Student: The target is a DUF1659 domain-containing protein from Dellaglioa algida: MSKTWVKTNVIVEGLSTDGVERKRSFANITENASNEAIAQLGATVASLTGDNTVKMTIRTESSILA

The starting antibody Fv, numbered sequentially along each chain, is: VH: QVQLQESGPGLVKPSETLSLTCTVSGGSISSSYLHWGWIRQPPGKGLEWIGSIYYTGRTNYNPSLKSRVTISVDTSKNQFSLKMNSMTAADTAVYYCARGAPYYPSENEIVFKSKFDYWGQGTLVTVSS VL: QSALTQPPSVSGAPGQRVAISCTGSSAYIGDYNSVHWYQQLPRTAPKLLIYGNSNRPSGVPDRFSGSQSGTSASLVITGLQPEDEADYFCQSRVNIGAGGVFGTGTKVTVL

Computed backbone of the complex, before any changes:
């Protein structure tokens, strides 16, 4: 029985200076992306949008083969 | 091991500007997911966050102090600095620099509610004639 | 006044349990606003003790634990030791961006 990676998506949750919540979804995250690299994505989104990144959620999909 | 060290004058005259520098060693200030903070503590009192900066120059300030605080970064020297205008006796405190970092509650989450995981030793600043 | 309220002091004998509360509004403690705790030994800089409500950094003994419920967080010290005599500060949410609001502080006295 084996577990095969299919995809990784990241949701970046931001908060504007006015308190507006925003979620941004990023597909095509590589299987081997480190937590630090994914955190860097969150900081980059904050820099480009002017929002504060408050949370990131990493969703990994794998298939299980017998 | 990351280390932070404050430097600057220990005595400031009323109405003058405080200028402090924090030197970071054992790690780079130019990490885009870290931020660098100034926190102060009046003698015998609690901790007050002054403000923080990312290496890009983006800043966040305590609203009660914002009108007289400037935080800056010098990536070439691996340093960040605090300037606080119009000092008064109420500003007498130990001033700390600290590193703000995200944390990872699980393999699937990164939380940017920054923890201050490394602190300088602090420097006492007295405002007196 | 202060956004995060802690009792000014708590005390216990060696080996006993003490608990420190940190109370705020939903603006400061809640879904987006986890709580960090710092220990400040006499004449030293604060040190990160608990982060994200309940996580211990490497090197922090397991007699320190944290929890959060509603708009309140708690730091518990079991098996109280003389070296635990210190000031303890909670910290949560920044008003804008980064850093945080610190609690009023609690002095722990070991009898």
């Amino acid at each position: 029985m084996s577990k095969t990676w299919v995809k990784t998506n990241v949701i970046v949750e931001g908060l504007s200076t006015d308190g507006v919540e925003r979620k941004r979804s990023f597909a095509n995250i590589t299987e081997n992306a480190s937590n630090e690299a994914i955190a860097q994505l969150g900081a980059t989104v904050a820099s480009l949008t002017g929002d504060n990144t408050v949370k990131m959620t990493i969703r990994t999909e794998s298939s299980i083969l017998a | 091991q990351v280390q932070l060290q404050e430097s600057g004058p220990g005595l400031v005259k009323p109405s003058e500007t405080l200028s402090l520098t924090c030197t970071v060693s054992g790690g780079s200030i130019s990490s885009s997911y870290l931020h660098w903070g100034w926190i102060r503590q009046p003698p015998g009192k609690g901790l007050e966050w002054i403000g923080s900066i990312y290496y890009t120059g983006r800043t966040n300030y305590n609203p009660s102090l914002k009108s007289r605080v400037t935080i800056s970064v010098d990536t070439s020297k691996n340093q960040f600095s605090l300037k606080m205008n119009s000092m008064t006796a109420a500003d007498t405190a130990v001033y700390y620099c600290a590193r703000g970092a995200p944390y990872y509650p699980s393999e699937n989450e990164i939380v940017f509610k920054s923890k201050f995981d490394y602190w300088g030793q602090g420097t006492l600043v007295t405002v007196s004639s | 006044q202060s956004a995060l309220t802690q009792p000014p002091s708590v005390s216990g004998a060696p080996g006993q349990r003490v608990a420190i509360s940190c109370t705020g509004s939903s603006a400061y403690i809640g879904d987006y606003n986890s709580v960090h705790w710092y220990q400040q030994l006499p004449r030293t800089a604060p040190k990160l003790l608990i982060y994200g409500n309940s996580n211990r950094p490497s090197g922090v003994p397991d007699r320190f634990s944290g929890s959060q419920s509603g708009t309140s967080a708690s730091l518990v010290i079991t098996g109280l030791q003389p070296e635990d005599e210190a000031d303890y500060f909670c910290q949560s949410r920044v008003n804008i961006g980064a850093g945080g609001v610190f609690g009023t502080g609690t002095k722990v006295t070991v009898l």

Tutor: All structures and outcomes here are computational predictions, not assay results.

Student: The first round is heavy-chain V111W + light-chain G97L. Is that affinity-enhancing, affinity-reducing or neutral?

Tutor: Strongly affinity-enhancing, as predicted, so it becomes the running best. In CDR-H3, V111 only grazes target V54, whereas tryptophan rests against target K55, plausibly laying its broad ring along the lysine's hydrocarbon stem. In CDR-L3, L97 gives up glycine's faint contact with target N52. The contacts point to tryptophan, though the mutations arrive together.

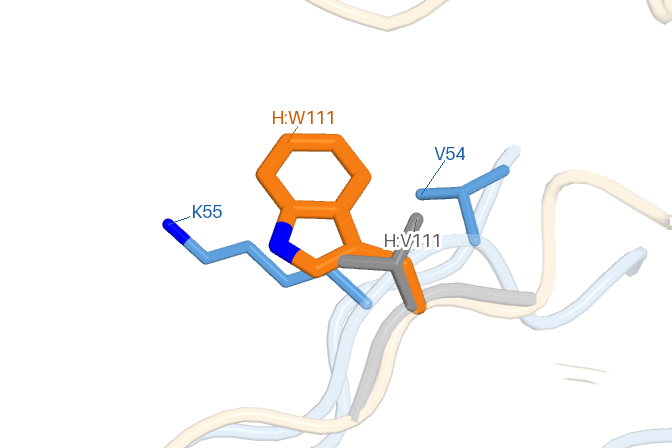
Heavy-chain V111W beside target V54 and K55, with the old side chain gray, the new one orange and target residues blue. Only one of the repeated predictions is pictured each time, with dashes for its possible hydrogen bonds; the text follows the consensus of the predictions, so the two can differ.

Student: Would you expect heavy-chain N108D + light-chain I96V to destabilise the complex?

Tutor: No, predicted stability is about the same, and the running best stands. CDR-H3 position 108 hydrogen-bonds to target I58 backbone to backbone, which either residue can do. V96 keeps isoleucine's contact with target T17 and adds a backbone hydrogen bond to target N52, without evident benefit.

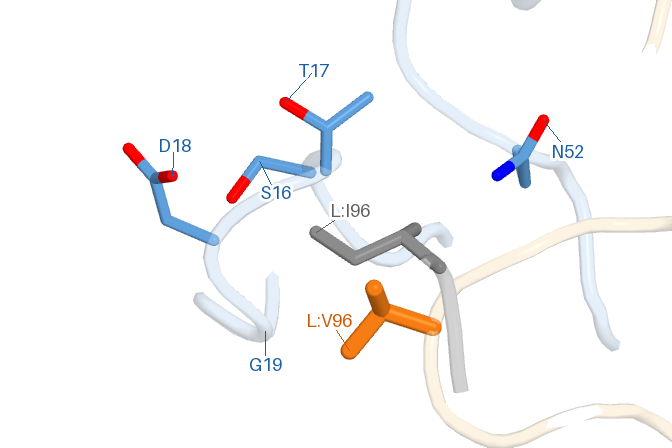
Light-chain I96V with target T17 and N52.

Student: True or false: heavy-chain I110V + light-chain Y32M makes a weaker binder.

Tutor: True, it is predicted to be weaker. In CDR-H3, I110 touches target N35, I38 and A39 on a helix and M56 and I58 on a strand; the shorter valine misses N35 and I58. In CDR-L1, methionine keeps target V54 but loses tyrosine's hydrogen bond to E13 and contacts with L15 and E21. Either loss could matter.

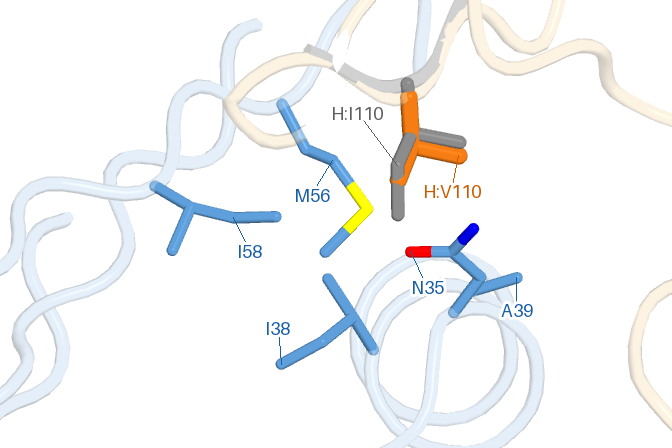
Heavy-chain I110V with target N35, I38, A39, M56 and I58.

Student: How does heavy-chain N108D + I110F + F112P affect complex formation?

Tutor: It is predicted to be heavily disfavoured, with no reliable bound arrangement. In the running best, these CDR-H3 residues pair their backbones with target I58, M56 and V54, like an added strand. Proline lacks the amide hydrogen for such pairing, and phenylalanine may crowd position 110.

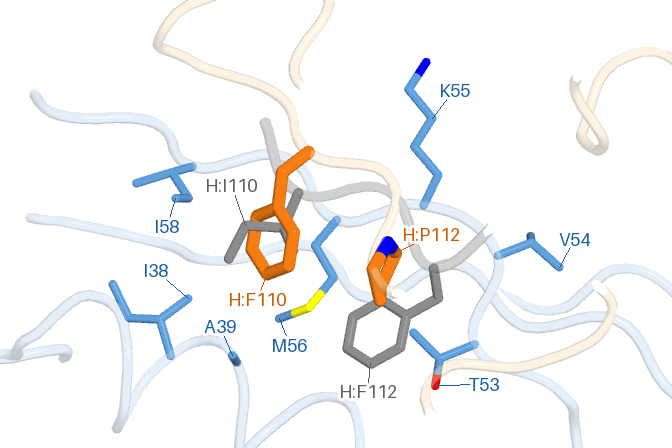
Heavy-chain I110F and F112P near target A39, V54, M56 and I58.

Student: Is the effect of heavy-chain L34D + R58T + W111V on affinity positive, negative or null?

Tutor: Strongly negative in the prediction, and the binder's placement becomes uncertain. In CDR-H2, R58 hydrogen-bonds to target N52 and the backbone of A46, G50 and D51, probably beyond threonine's reach. The tryptophan against target K55 also goes. L34 has no steady target contact, but a charge there might disturb CDR-H1.

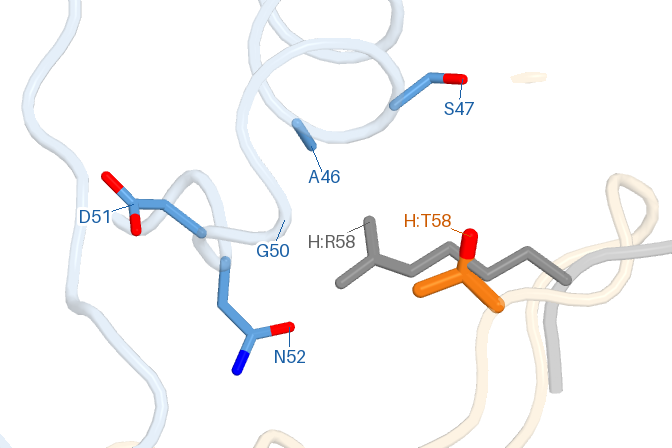
Heavy-chain R58T near target A46, G50, D51 and N52.

Student: How would you classify heavy-chain N108S + light-chain Y32T + I96L?

Tutor: Neutral, by prediction, so nothing is carried forward. S108 retains the backbone bond to target I58, and L96 trades target T17 for L15. T32 loses all of tyrosine's steady contacts, so these seem dispensable, at least in this combination.

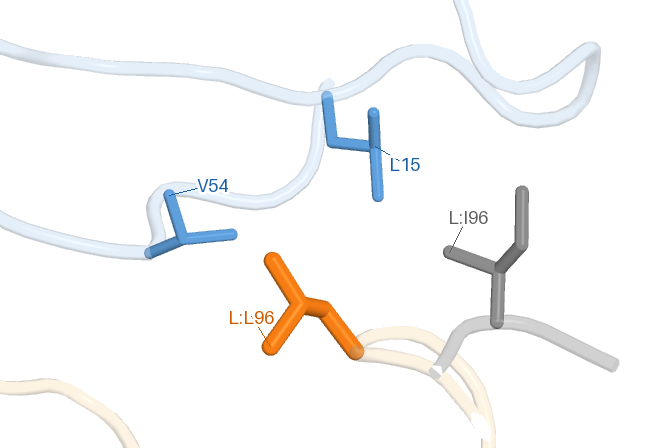
Light-chain I96L near target L15 and V54, with the old binder laid onto the new pose.

Student: Would heavy-chain N108D + W111V + light-chain Y32R destabilise the complex?

Tutor: Yes, it is predicted to be less stable. D108 keeps its backbone bond, and R32 swaps tyrosine's contacts for a salt bridge with target E21. V111 loses target K55, and light-chain I96 loses target T17. Since changes at 108 and 32 can be tolerated, losing tryptophan is the likeliest cause.

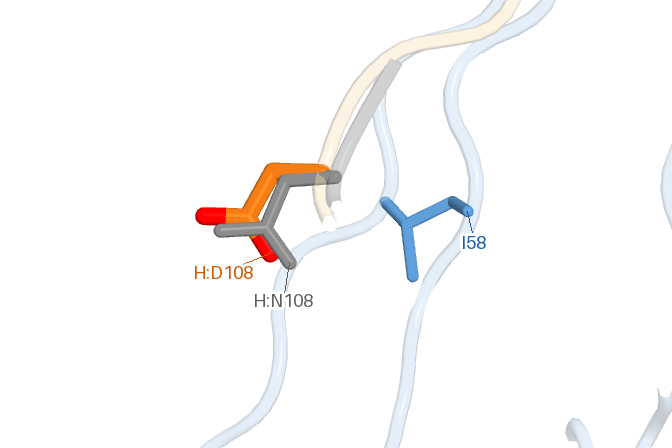
Heavy-chain N108D beside target I58.

Student: True or false: heavy-chain T56S + R58M + light-chain I96V weakens binding.

Tutor: False, predicted binding is stronger, and this becomes the running best. M58 replaces arginine's hydrogen bonds with packing against target A46 and N52, while heavy-chain N60 gains a hydrogen bond to N52. A long, uncharged chain may suit this helix end. S56 newly brushes target S47, and V96 touches T17 more lightly than isoleucine. The credit is shared.

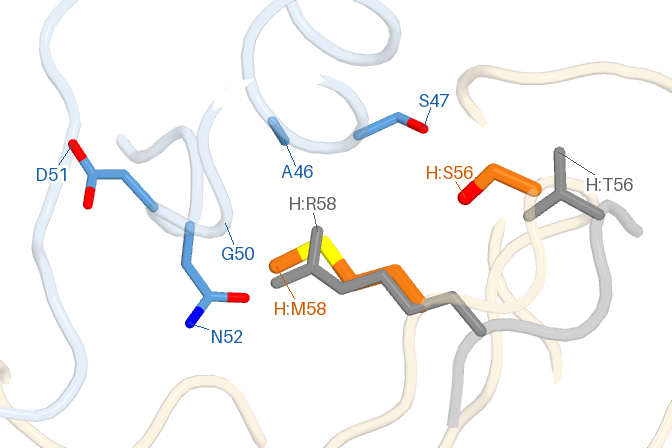
Heavy-chain R58M and T56S with target A46, S47 and N52.

Student: What do you predict for complex formation with heavy-chain Y33S + N60G + F112Y?

Tutor: It should be strongly disfavoured; no dependable pose emerges. Serine removes the CDR-H1 ring lying on target E36, A39 and Q40, and glycine removes the side chain bonding to N52. F112 sits among target A39, G42, T53, V54 and M56, where an added hydroxyl may not fit.

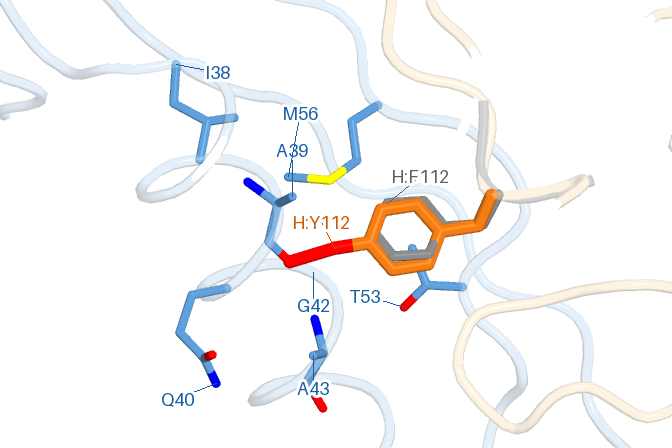
Heavy-chain F112Y near target A39, G42, T53 and M56.

Student: Is heavy-chain S32I + M58T positive, negative or null for affinity?

Tutor: Negative, as computed. In CDR-H1, I32 firms up serine's slight contact with target Q40 and A43. However, T58 loses target A46 and N52, and heavy-chain N60 loses its hydrogen bond. Threonine again appears too short.

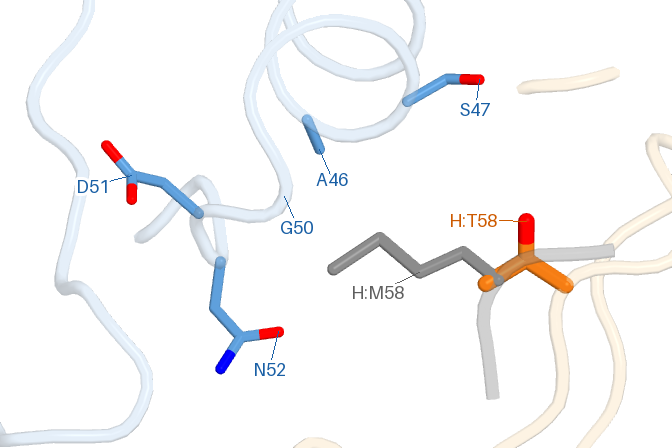
Heavy-chain M58T near target A46 and N52.

Student: Where would you class heavy-chain N108D + F112Y + light-chain V96I?

Tutor: As sharply affinity-reducing in the prediction, with no trustworthy docking. Both D108 and I96 appear in earlier designs that hold their pose, so suspicion falls on tyrosine, in the space phenylalanine fills between the target's helix and strand.

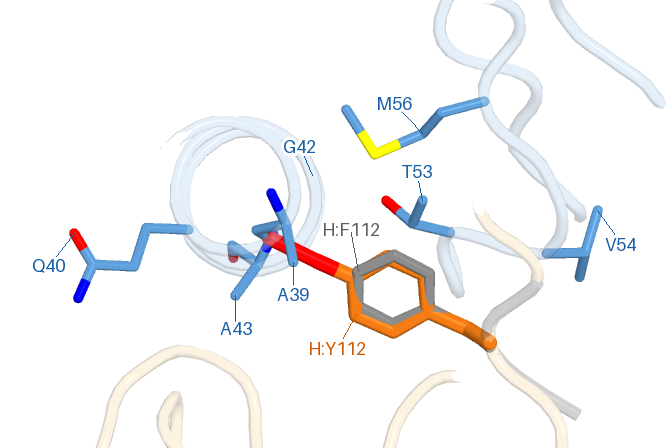
Heavy-chain F112Y near target A39, G42, V54 and M56.

Student: Do you expect heavy-chain Y33F + light-chain N95D to destabilise the complex?

Tutor: Yes, predicted stability falls greatly. Without the hydroxyl, F33 keeps target A39 but loses the polar E36 and Q40. In CDR-L3, D95 loses asparagine's slight contact with target L15 and adds a charge. Heavy-chain M58 also loses target N52, though K113 settles against target V54. The two mutations' effects cannot be separated.

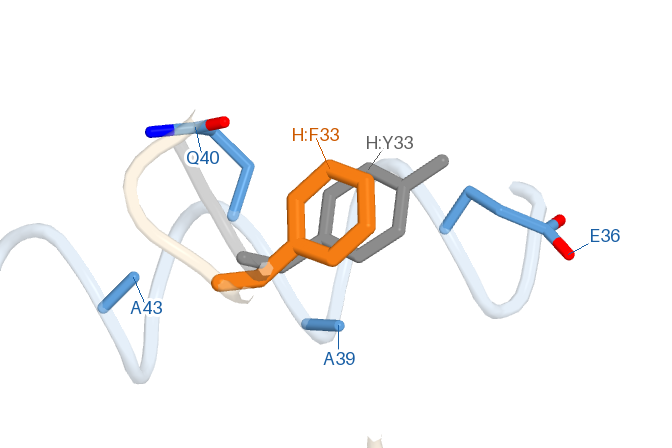
Heavy-chain Y33F with target E36, A39 and Q40.

Student: True or false: heavy-chain F112Y + light-chain A98S gives a weaker binder.

Tutor: True, much weaker by prediction, and the pose is unresolved. A98, in CDR-L3, only skims target N52, so serine seems a small change. Burying tyrosine's hydroxyl near target G42 and M56 is the more plausible cost.

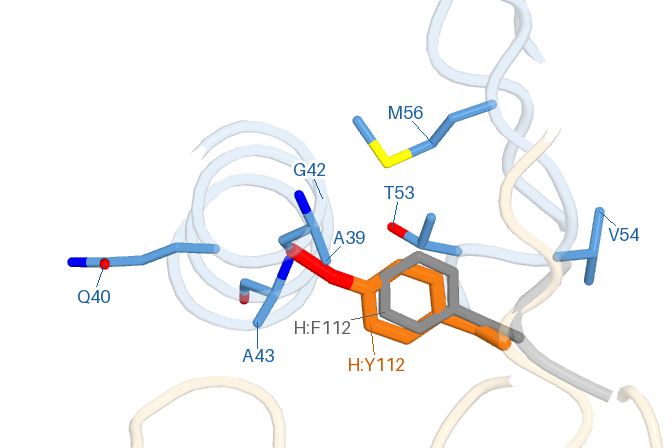
Heavy-chain F112Y near target G42, T53 and M56.

Student: What happens to complex formation with heavy-chain I110L + F112Y?

Tutor: It is predicted to be strongly disfavoured, again without a convincing pose. Leucine branches differently from isoleucine and might fit poorly between target I38 and M56. But every design with Y112 loses its pose, so this says little about leucine.

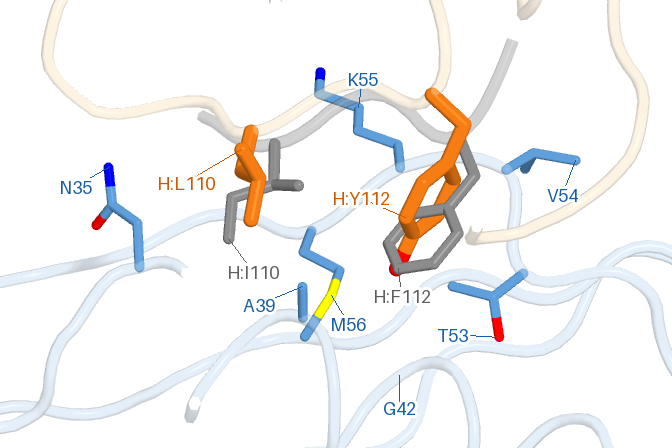
Heavy-chain F112Y and I110L near target N35, A39, G42 and M56.

Student: Positive, negative or null for heavy-chain Y33A + E107D + F112L?

Tutor: Negative for predicted affinity. L112 keeps the backbone bond to target V54 and most of phenylalanine's packing, though not against V54 itself, suggesting a nonpolar substitute is easier to accommodate. A33 loses target E36 and Q40, while D107, like glutamate, only grazes target N35 and I58.

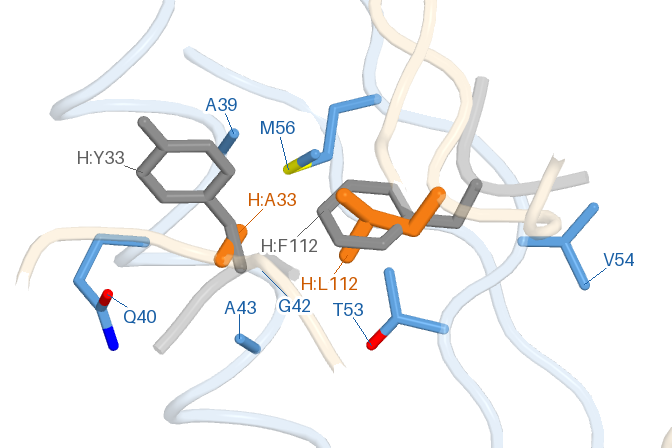
Heavy-chain F112L and Y33A with target A39, Q40, G42, V54 and M56.

Student: Is heavy-chain K113D + light-chain A98T affinity-enhancing, affinity-reducing or neutral?

Tutor: Affinity-enhancing, as modelled, making it the running best. The contacts don't explain why: CDR-H3 position 113 still just brushes target V54, position 98 still skims target N52, and heavy-chain M58 even loses N52.

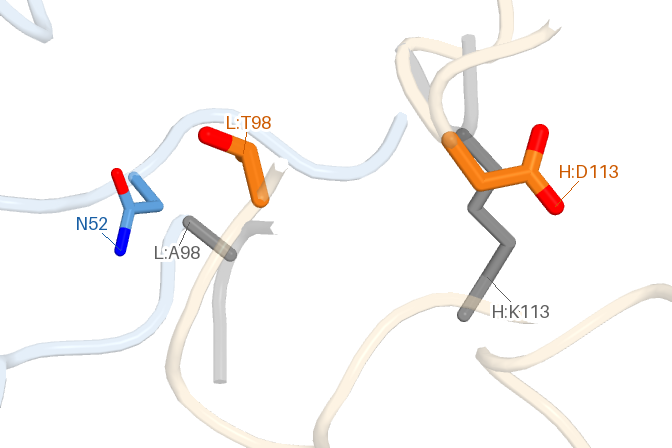
Light-chain A98T and heavy-chain K113D, with target N52.

Student: Would heavy-chain M58N + W111I destabilise the complex?

Tutor: Yes, the predicted loss is large. The shorter N58 only brushes target A46 and S47, where methionine sits firmly on A46. I111 still meets target K55, but offers less surface than tryptophan. Light-chain Y32 also loses its hydrogen bond to target E13.

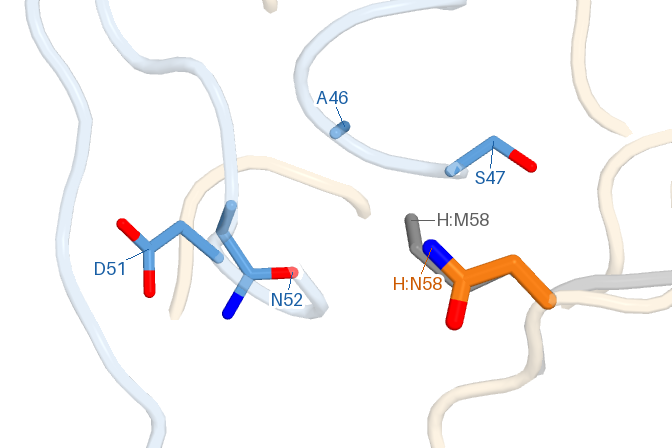
Heavy-chain M58N with target A46 and S47.

Student: True or false: heavy-chain W111V + light-chain V96I weakens binding.

Tutor: True, predicted binding is far weaker. V111 loses target K55. I96 keeps target T17 but loses valine's backbone bond to N52. That exchange seemed to matter little in the second round, which again implicates the missing tryptophan.

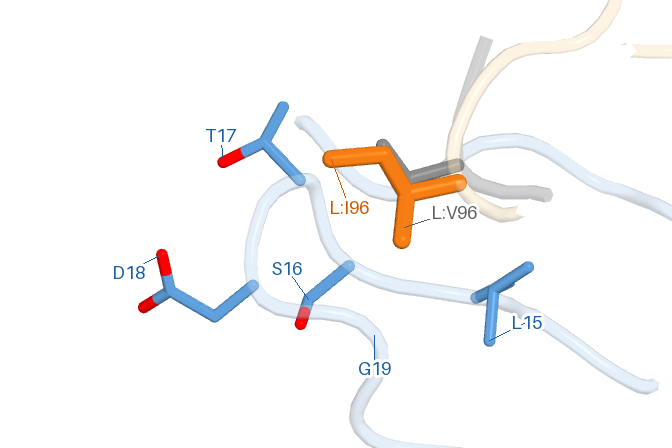
Light-chain V96I with target L15, T17 and G19.

Student: Which design is best overall?

Tutor: The one with heavy-chain T56S + R58M + V111W + K113D and light-chain I96V + G97L + A98T, predicted to bind far better than the start: VH: QVQLQESGPGLVKPSETLSLTCTVSGGSISSSYLHWGWIRQPPGKGLEWIGSIYYSGMTNYNPSLKSRVTISVDTSKNQFSLKMNSMTAADTAVYYCARGAPYYPSENEIWFDSKFDYWGQGTLVTVSS VL: QSALTQPPSVSGAPGQRVAISCTGSSAYIGDYNSVHWYQQLPRTAPKLLIYGNSNRPSGVPDRFSGSQSGTSASLVITGLQPEDEADYFCQSRVNVLTGGVFGTGTKVTVL

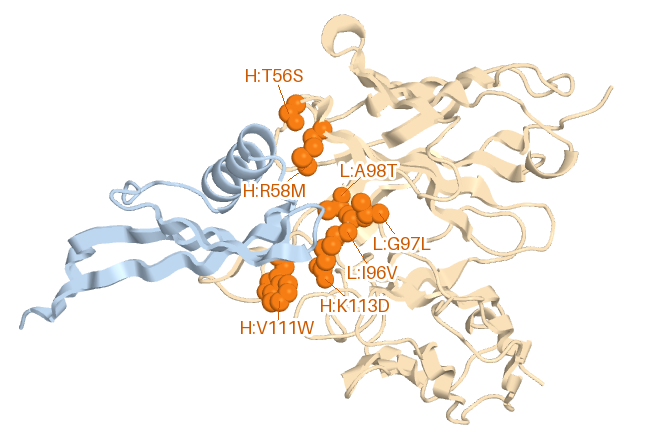
The final complex, with the target pale blue, the binder pale orange and side chains differing from the start as orange spheres.

Student: What does this target want from a binder?

Tutor: The predictions favour a CDR-H3 that pairs its backbone with target V54, M56 and I58 and fills the space between strand and helix with nonpolar side chains, here heavy-chain I110 and F112. Target K55 takes a broad ring, heavy-chain W111, and a salt bridge from heavy-chain E109. Heavy-chain Y33 covers target E36, A39 and Q40, and a long side chain at heavy-chain 58, preferably methionine, reaches target A46. Heavy-chain 108 and light-chain 96 tolerate some variety.

On the heavy chain, the predictions argue against tyrosine or proline at 112, smaller residues at 110 or 111, short ones at 58, and replacing Y33, though these lessons all come from combined mutations.